Mutants of a minibinder against a GFA family protein from Myxococcia

Target, a GFA family protein (possibly a single domain of it): MHKGSCLCGAVTFETKQDPEYISNCHCNMCQKHHGAAYASHAVLRSEDFSYTSGAEEVSSYNSSGTVIRTFCRHCGSSIEWKDPQNHPQWLSIAVALFDTTFKAEIPKEFHTEHKAWWMQNH

Starting binder, 78 residues: GPKDRIRELIKQRKYKESIQVVADAVGNPELATELSLVARKELAKYIKEATDPKDKAAEKKAQRKLEKLAFIAAMPNQ

The site lay mainly on the target's strands, with flanking loops. The binder covered it with helix 4 and its C-terminal tail. Binder Phe71 and Met75 met a largely hydrophobic patch that included target Val43, Trp81 and Trp90, while binder Arg64 and Lys68 paired with target Glu20 at one edge.

All structures and binding effects were predicted from modelled interfaces, and none was measured. Each mutant was made from, and compared with, the best design so far, and its edits were carried forward only if it improved on that design. Edited positions always belong to the binder.

(1) K68W/M75W placed two tryptophans on helix 4. Lys68 had formed salt bridges with target Glu20 and Glu105 and lain against Trp90, and Met75 had touched target His41 and Trp81. The modelled interaction became much weaker, and no reliable binding mode emerged. Two rigid indole rings probably needed more room than the flexible chains they replaced, although either edit could have been responsible.

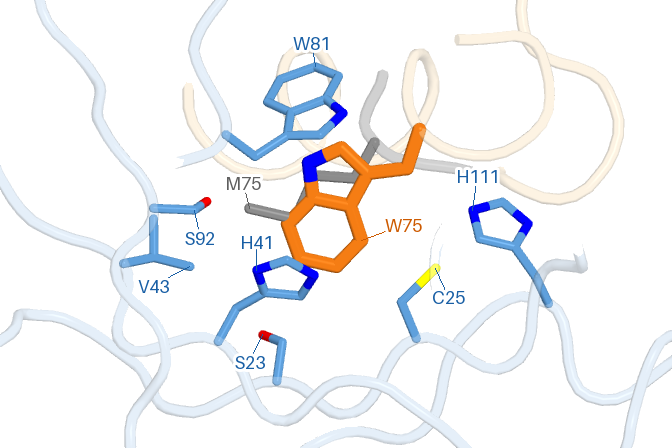
M75W near target His41, Val43 and Trp81, with the old side chain in gray, the new one in orange and target residues in blue. Each close-up shows one of several predicted models, with close polar atoms joined by dashes; a bond that most other predictions lack is treated as absent in the text.

(2) P29L/M75I changed Pro29 in helix 3, which grazed target His111, and Met75, the partner of target His41 and Trp81. Predicted binding was essentially unchanged, so the starting design stayed. Leu29 made no lasting contact. Ile75 kept both partners and added target Cys25, and binder Glu67 gained a salt bridge to target Arg45. Isoleucine, hydrophobic and close to methionine in volume, apparently filled the same space adequately.

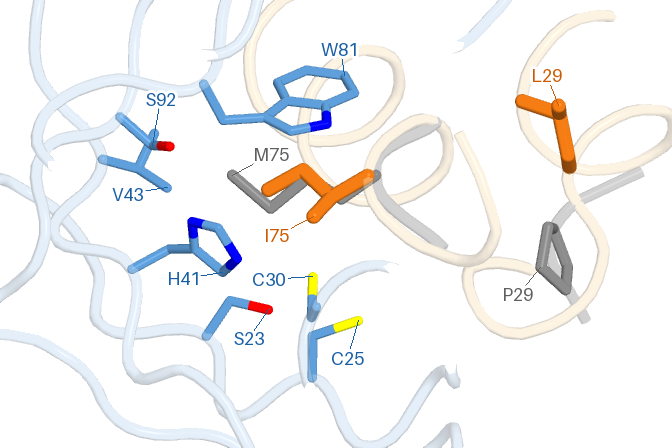
M75I and P29L, with target Cys25, His41 and Trp81.

(3) F71L/Q78V altered the central aromatic residue and the terminus. Phe71 had nestled among target Val43, Trp81, His87, Trp90, Leu91 and Ser92. Gln78 had touched target Ser64 and Val67 and made backbone hydrogen bonds with Arg69 and Trp81. The result was a far weaker modelled interaction, with uncertain placement of the binder. Leucine may have underfilled the aromatic pocket, and valine may have suited the partly polar terminal site poorly.

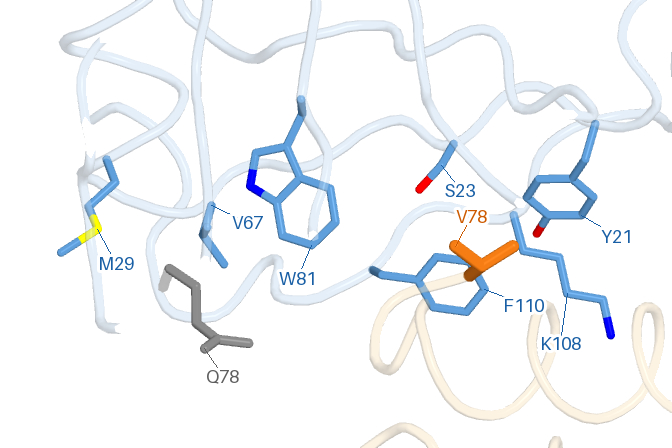
Q78V laid onto the earlier design's pose, with target Val67 and Trp81.

(4) P29E/P76M replaced two prolines. Pro29 had only brushed target His111, whereas Pro76, in the tail, had rested on target Cys25 and His111. The modelled interaction weakened. Glu29 found no stable partner, and Met76 left Cys25 for Phe110 while making a backbone hydrogen bond with His111. Binder Ile72 and Gln78 gained packing on target Phe110 and Trp81, respectively, but Gln78 lost Ser64 and its bond to Arg69, and Lys68 lost its salt bridge to target Glu105. The rigid proline had plausibly helped to position the tail.

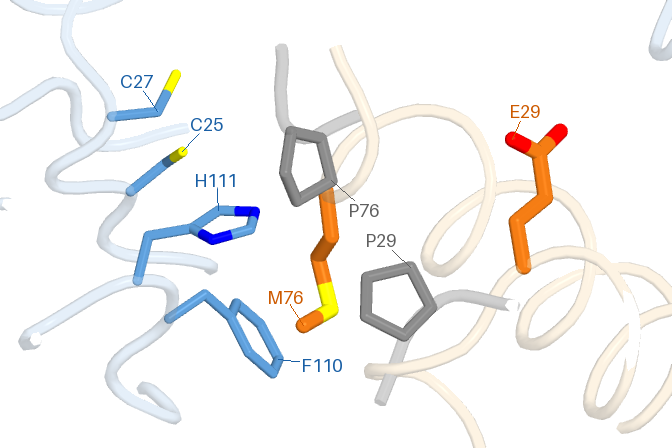
P76M and P29E, with target Cys25, Phe110 and His111.

(5) M75L/Q78I put branched aliphatic residues in place of Met75, beside target His41 and Trp81, and Gln78, beside target Ser64 and Val67. Predicted binding fell sharply, and the complex could not be modelled with confidence. Since isoleucine had been tolerated at 75, suspicion fell more on the loss of the terminal amide, though leucine's different shape could also have mattered.

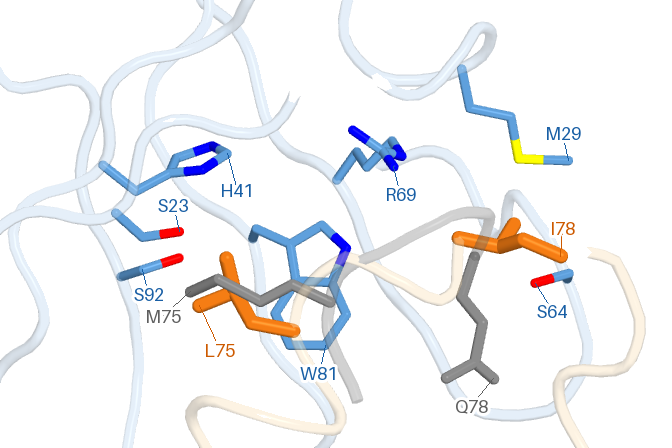
Q78I and M75L, with target His41, Ser64, Arg69 and Trp81.

(6) A74H/Q78Y added rings at Ala74, a helix 4 residue just within reach of target Trp81 and His87, and at Gln78, which lay on target Ser64 and Val67. A much weaker modelled interaction followed, without a dependable pose. Tyrosine may have been a poor substitute for a slender amide, or the histidine ring may have fitted badly against its aromatic neighbours.

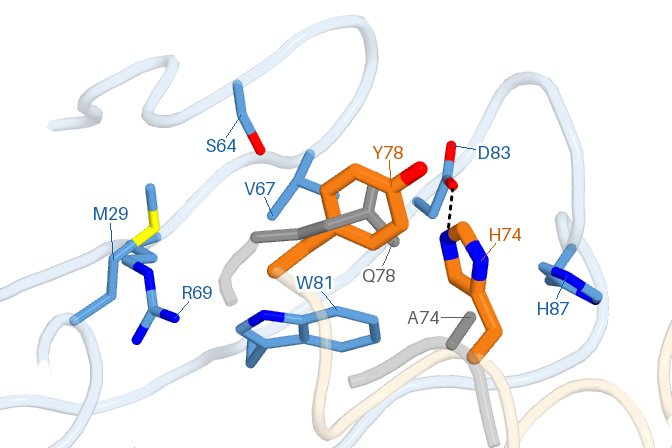
Q78Y and A74H, with target Ser64, Val67, Trp81 and His87.

(7) A74M/Q78N revisited Ala74, at the margin of target Trp81 and His87, and Gln78, with its backbone bonds to target Arg69 and Trp81. The modelled interaction held about level, and neither edit was kept. Met74 remained peripheral. Asn78 retained glutamine's contacts, adding a backbone hydrogen bond with target Ser63 and a hydrogen bond to Ser64. Binder Ile72 reached target Phe110, while Phe71 lost Ser92. A neutral amide of either length seemed to suit the serine-lined terminal site.

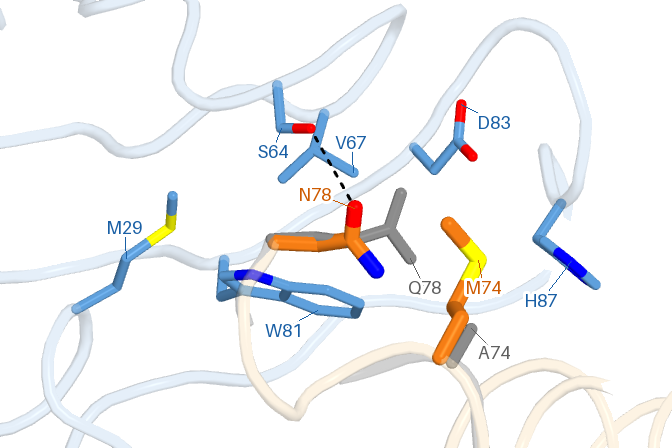
Q78N and A74M, with target Ser64, Val67, Trp81 and His87.

(8) R64K/I72V made two conservative changes in helix 4. Arg64 had formed a salt bridge with target Glu20 and lain along Trp90 and the like-charged Arg45, and Ile72 had touched target Tyr21. The modelled interaction was far weaker, and no trustworthy complex was obtained. Lysine kept the charge but lacked the flat guanidinium group that can stack on aromatic rings, and valine offered less hydrophobic reach. Either loss might have sufficed.

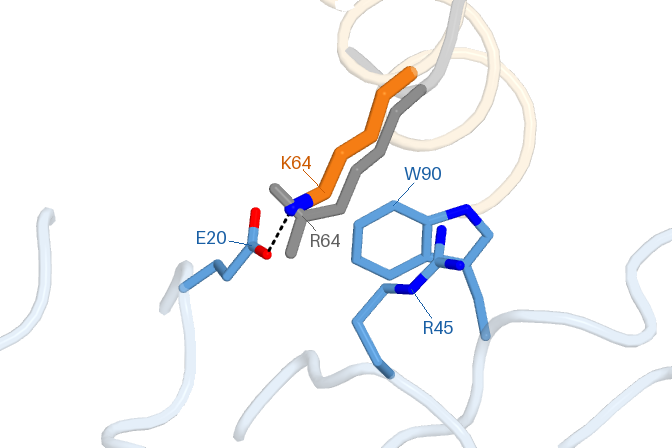
R64K, with target Glu20, Arg45 and Trp90.

(9) K68R/I72Q exchanged Lys68, which bridged target Glu20 and Glu105, and Ile72, the neighbour of target Tyr21. Computed binding dropped steeply, leaving the binder's position unresolved. Preserving the positive charge at 68 was not enough to maintain the interface. Arginine's larger head may have crowded target Trp90, or polar glutamine may have served the tyrosine ring less well than isoleucine.

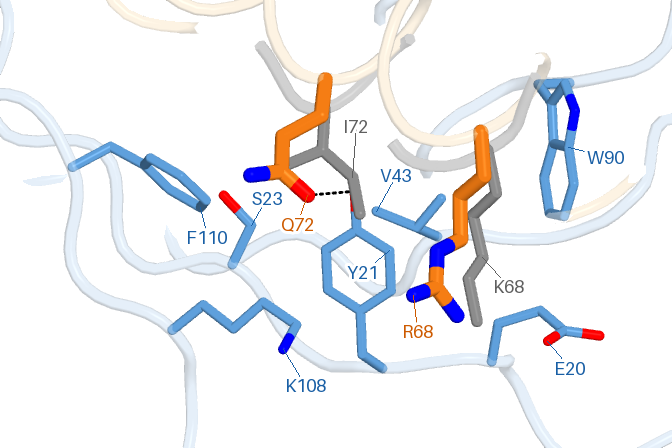
K68R and I72Q, with target Glu20, Tyr21 and Trp90.

(10) I72F/Q78D enlarged the residue facing target Tyr21 and made the one on target Ser64 and Val67 acidic. This pair greatly weakened the modelled interaction and gave no credible pose. Phenylalanine may have been the wrong shape for isoleucine's place. Aspartate closely resembles the tolerated asparagine in size, so any harm at 78 more likely came from its charge or its lack of a side-chain hydrogen-bond donor.

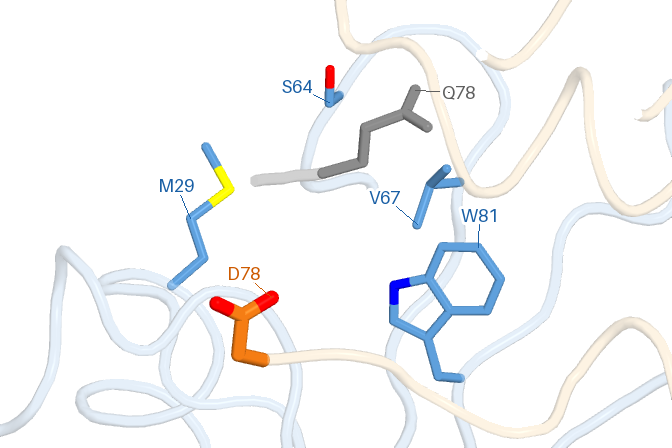
Q78D laid onto the earlier design's pose, with target Ser64, Val67 and Trp81.

(11) V26I/E67W changed Val26 in helix 2, which rested on target Phe110, and Glu67 in helix 4, which skimmed target His87, Gln89 and Trp90. The modelled interaction was again much weaker, with no well-defined arrangement. Both edits added bulk at the rim. Tryptophan was the more drastic and also removed a charge, but the sparse original contacts did not explain so large a loss.

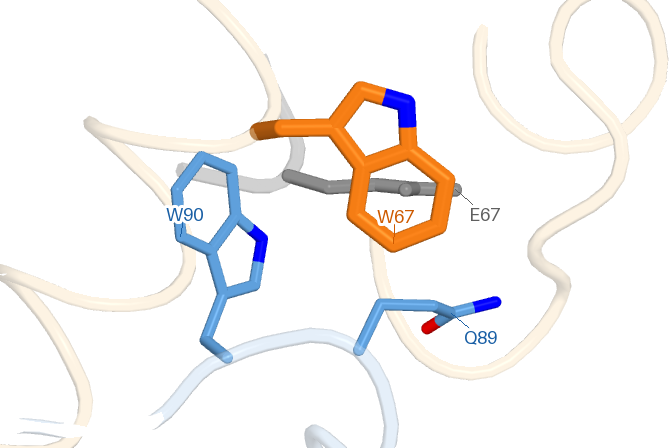
E67W, with target Gln89 and Trp90.

(12) E67D/M75F shortened Glu67, at the fringe of target His87, Gln89 and Trp90, and put a ring in place of Met75, against target His41 and Trp81. Predicted binding declined severely, and the binder could not be placed reliably. Like tryptophan before it, phenylalanine may have been too broad for position 75. Aspartate's shorter reach and lower helix propensity could have contributed.

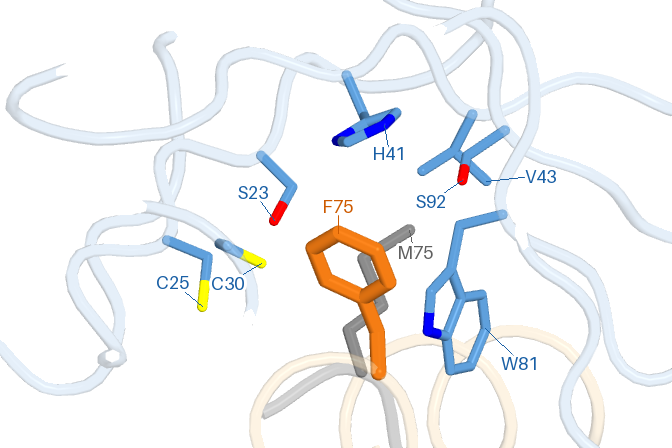
M75F, with target His41, Val43 and Trp81.

(13) K16M/K68A removed two lysines. Lys16, in helix 2, had no persistent target contact, while Lys68 had paired with target Glu20 and Glu105 and touched Trp90. The modelled interaction grew stronger, and this mutant became the best design so far. Met16 stayed clear of the target, and Ala68 sat against target Glu20, Tyr21 and Trp90. Binder Lys65 took up a salt bridge with Glu20, and Glu67 settled on Trp90. Binder Arg64 no longer brought its charge close to target Arg45, although Phe71 lost Ser92. A small residue at 68 probably let the helix sit closer, consistent with the poor showing of tryptophan and arginine there, but K16M could not be excluded as a contributor.

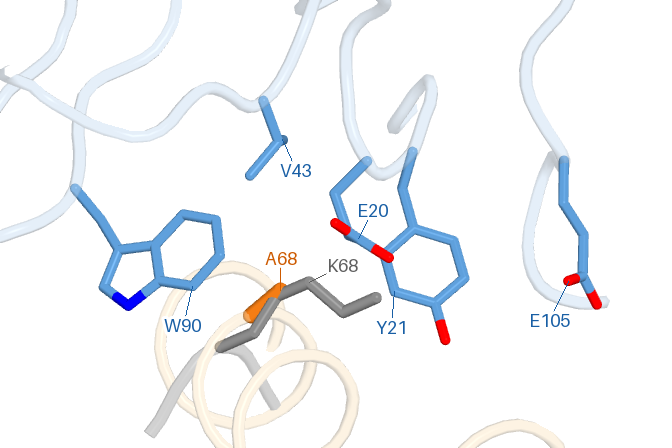
K68A, with target Glu20, Tyr21, Trp90 and Glu105.

(14) L69P/Q78E was built on the K16M/K68A design. Leu69, in helix 4, had lain against target Tyr21 and Pro107, and Gln78 still touched target Ser64 and Val67. The modelled interaction became far weaker, and no convincing pose remained. Proline cannot donate a backbone hydrogen bond and probably distorted the main binding helix. Glutamate, like aspartate earlier, also replaced the terminal amide with a charge.

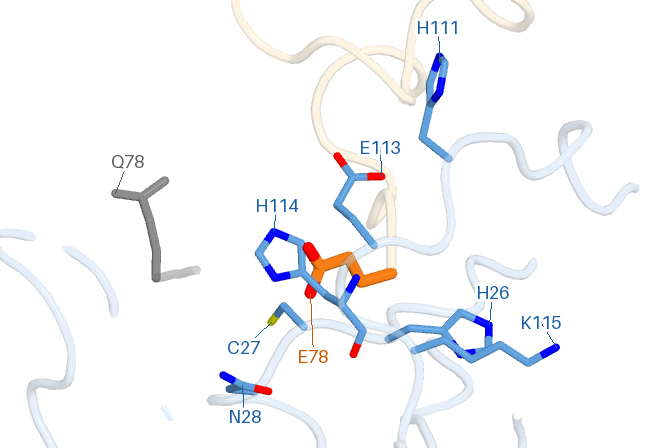
Q78E laid onto the earlier design's pose, with target Cys27, Asn28, His111 and His114.

(15) A23I/D24Q concerned helix 2, where Ala23 lightly touched target Pro107 and Lys108, and Asp24 grazed Lys108. There was no appreciable change in predicted binding, and the edits were dropped. Ile23 packed against Pro107, while Gln24 had no consistent partner. This edge of the interface appeared permissive, or a small hydrophobic gain offset the loss of an acid near the lysine.

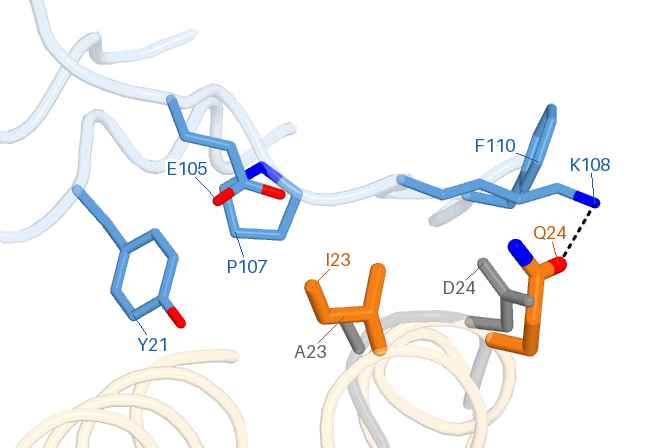
A23I and D24Q, with target Pro107 and Lys108.

(16) V26E/I72V changed Val26, by then only brushing target Pro107 and Lys108, and Ile72, which now contacted target Tyr21, Ser23 and Val43. The mutant had a much weaker modelled interaction and no secure binding mode. This was the second large loss to include I72V, suggesting that isoleucine's extra carbon mattered. A charge at the hydrophobic position 26 could also have been disruptive.

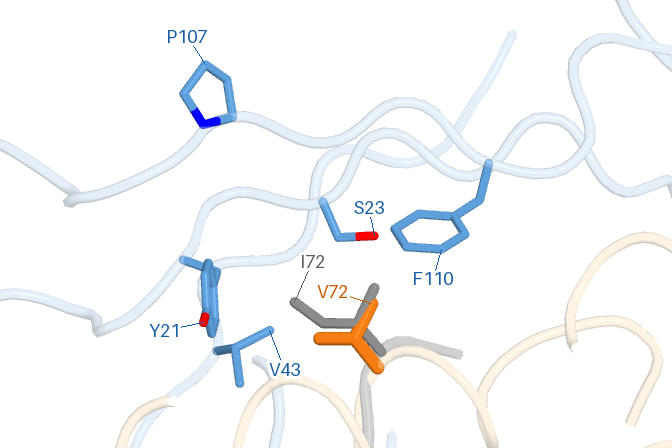
I72V, with target Tyr21, Ser23 and Val43.

(17) V21I/Y46R changed Val21 in helix 2 and Tyr46 in helix 3, neither of which had lasting contact with the target. The modelled interaction strengthened, and both edits joined K16M/K68A in the best design so far. Neither new residue engaged the target, so the contacts did not account for the gain. An indirect effect on the binder's own packing or surface charge was possible.

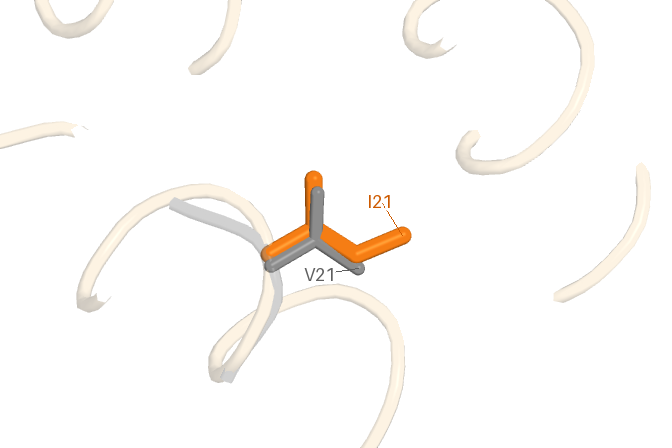
V21I, with no target residue close enough to be drawn.

(18) A70L/P76T altered Ala70 in helix 4, barely in reach of target His87, and Pro76, which lay on target Cys25 and His111. Modelled binding got weaker, and the edits were not retained. Leu70 remained marginal, and Thr76 kept His111 but lost Cys25. Target Phe110 gave up binder Val26 for Met16 and Ile19, and its backbone formed a hydrogen bond with binder Gln20. Both replacements of Pro76 had thus lost Cys25, supporting a role for proline in seating the tail.

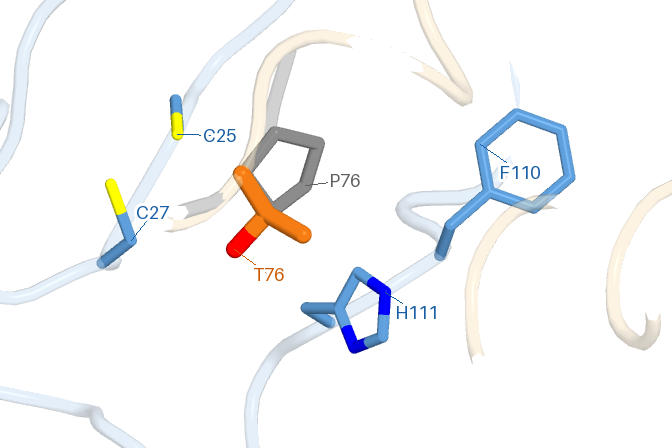
P76T, with target Cys25, Phe110 and His111.

(19) F71Y/M75V added a hydroxyl to Phe71, enclosed by target Val43, Trp81, His87, Trp90 and Leu91, and shortened Met75, next to target His41 and Trp81. The modelled interaction weakened markedly, so the previous design stood. Tyr71 lost Trp81 and Leu91, and Val75 traded His41 for His87. Binder Arg64 lost its packing on target Trp90, Glu67 its hydrogen bond to that residue, and Ile72 its contact with Ser23. New contacts of binder Val26 with target Lys108, and of Glu67 with Arg45, did not compensate. The pocket probably accommodated a hydroxyl poorly, and valine may have been too short to reach His41.

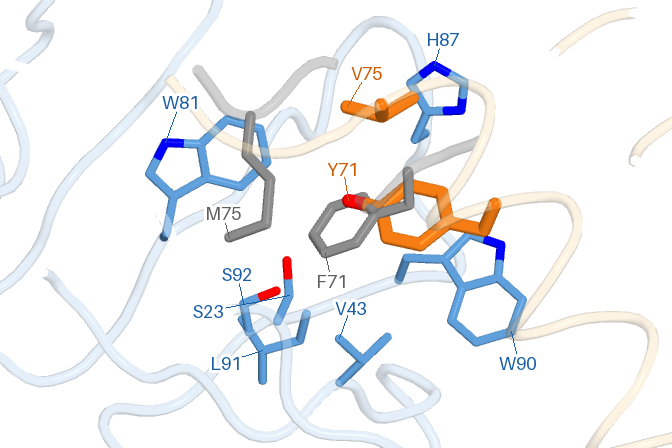
F71Y and M75V, with target Val43, Trp81, His87, Trp90 and Leu91.

The best design overall was mutant 17, carrying K16M/V21I/Y46R/K68A. Its modelled interaction was far stronger than that of the starting design, and its interface was predicted with confidence.

Final binder: GPKDRIRELIKQRKYMESIQIVADAVGNPELATELSLVARKELAKRIKEATDPKDKAAEKKAQRKLEALAFIAAMPNQ

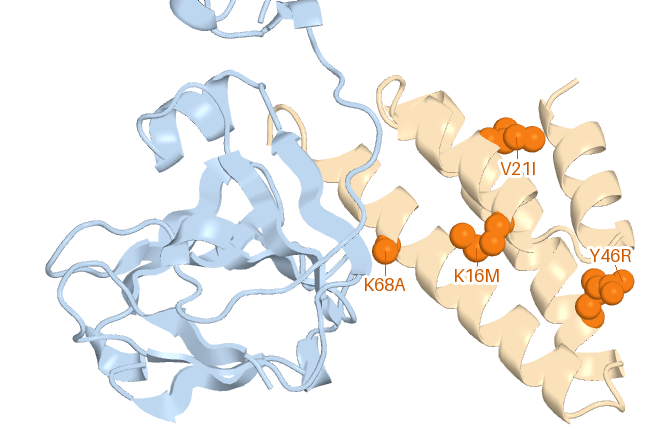
The final complex, with the target in pale blue, the binder in pale orange and the side chains that differ from the start as orange spheres.

Because edits came in pairs, preferences at single positions remained inferences. The predictions favored a closely fitted hydrophobic face on binder helix 4: phenylalanine at 71 among target Val43, Trp81 and Trp90; isoleucine at 72 against target Tyr21, Ser23 and Val43; and methionine or isoleucine at 75 against target His41 and Trp81. They favored small alanine at 68, with Arg64 and Lys65 supplying the charges for target Glu20, Glu67 bonding to target Trp90, and Leu69 covering target Tyr21. Valine at 26 supplied a rim contact with target Phe110.

In the tail, the predictions favored proline at 76, on target Cys25 and His111, and a neutral amide at 78, beside target Ser64 and Val67. They argued against bulky residues at 68, aromatic rings at 75, proline within helix 4, and hydrophobic or acidic residues at 78, and gave little support even to conservative replacements at 71 and 72.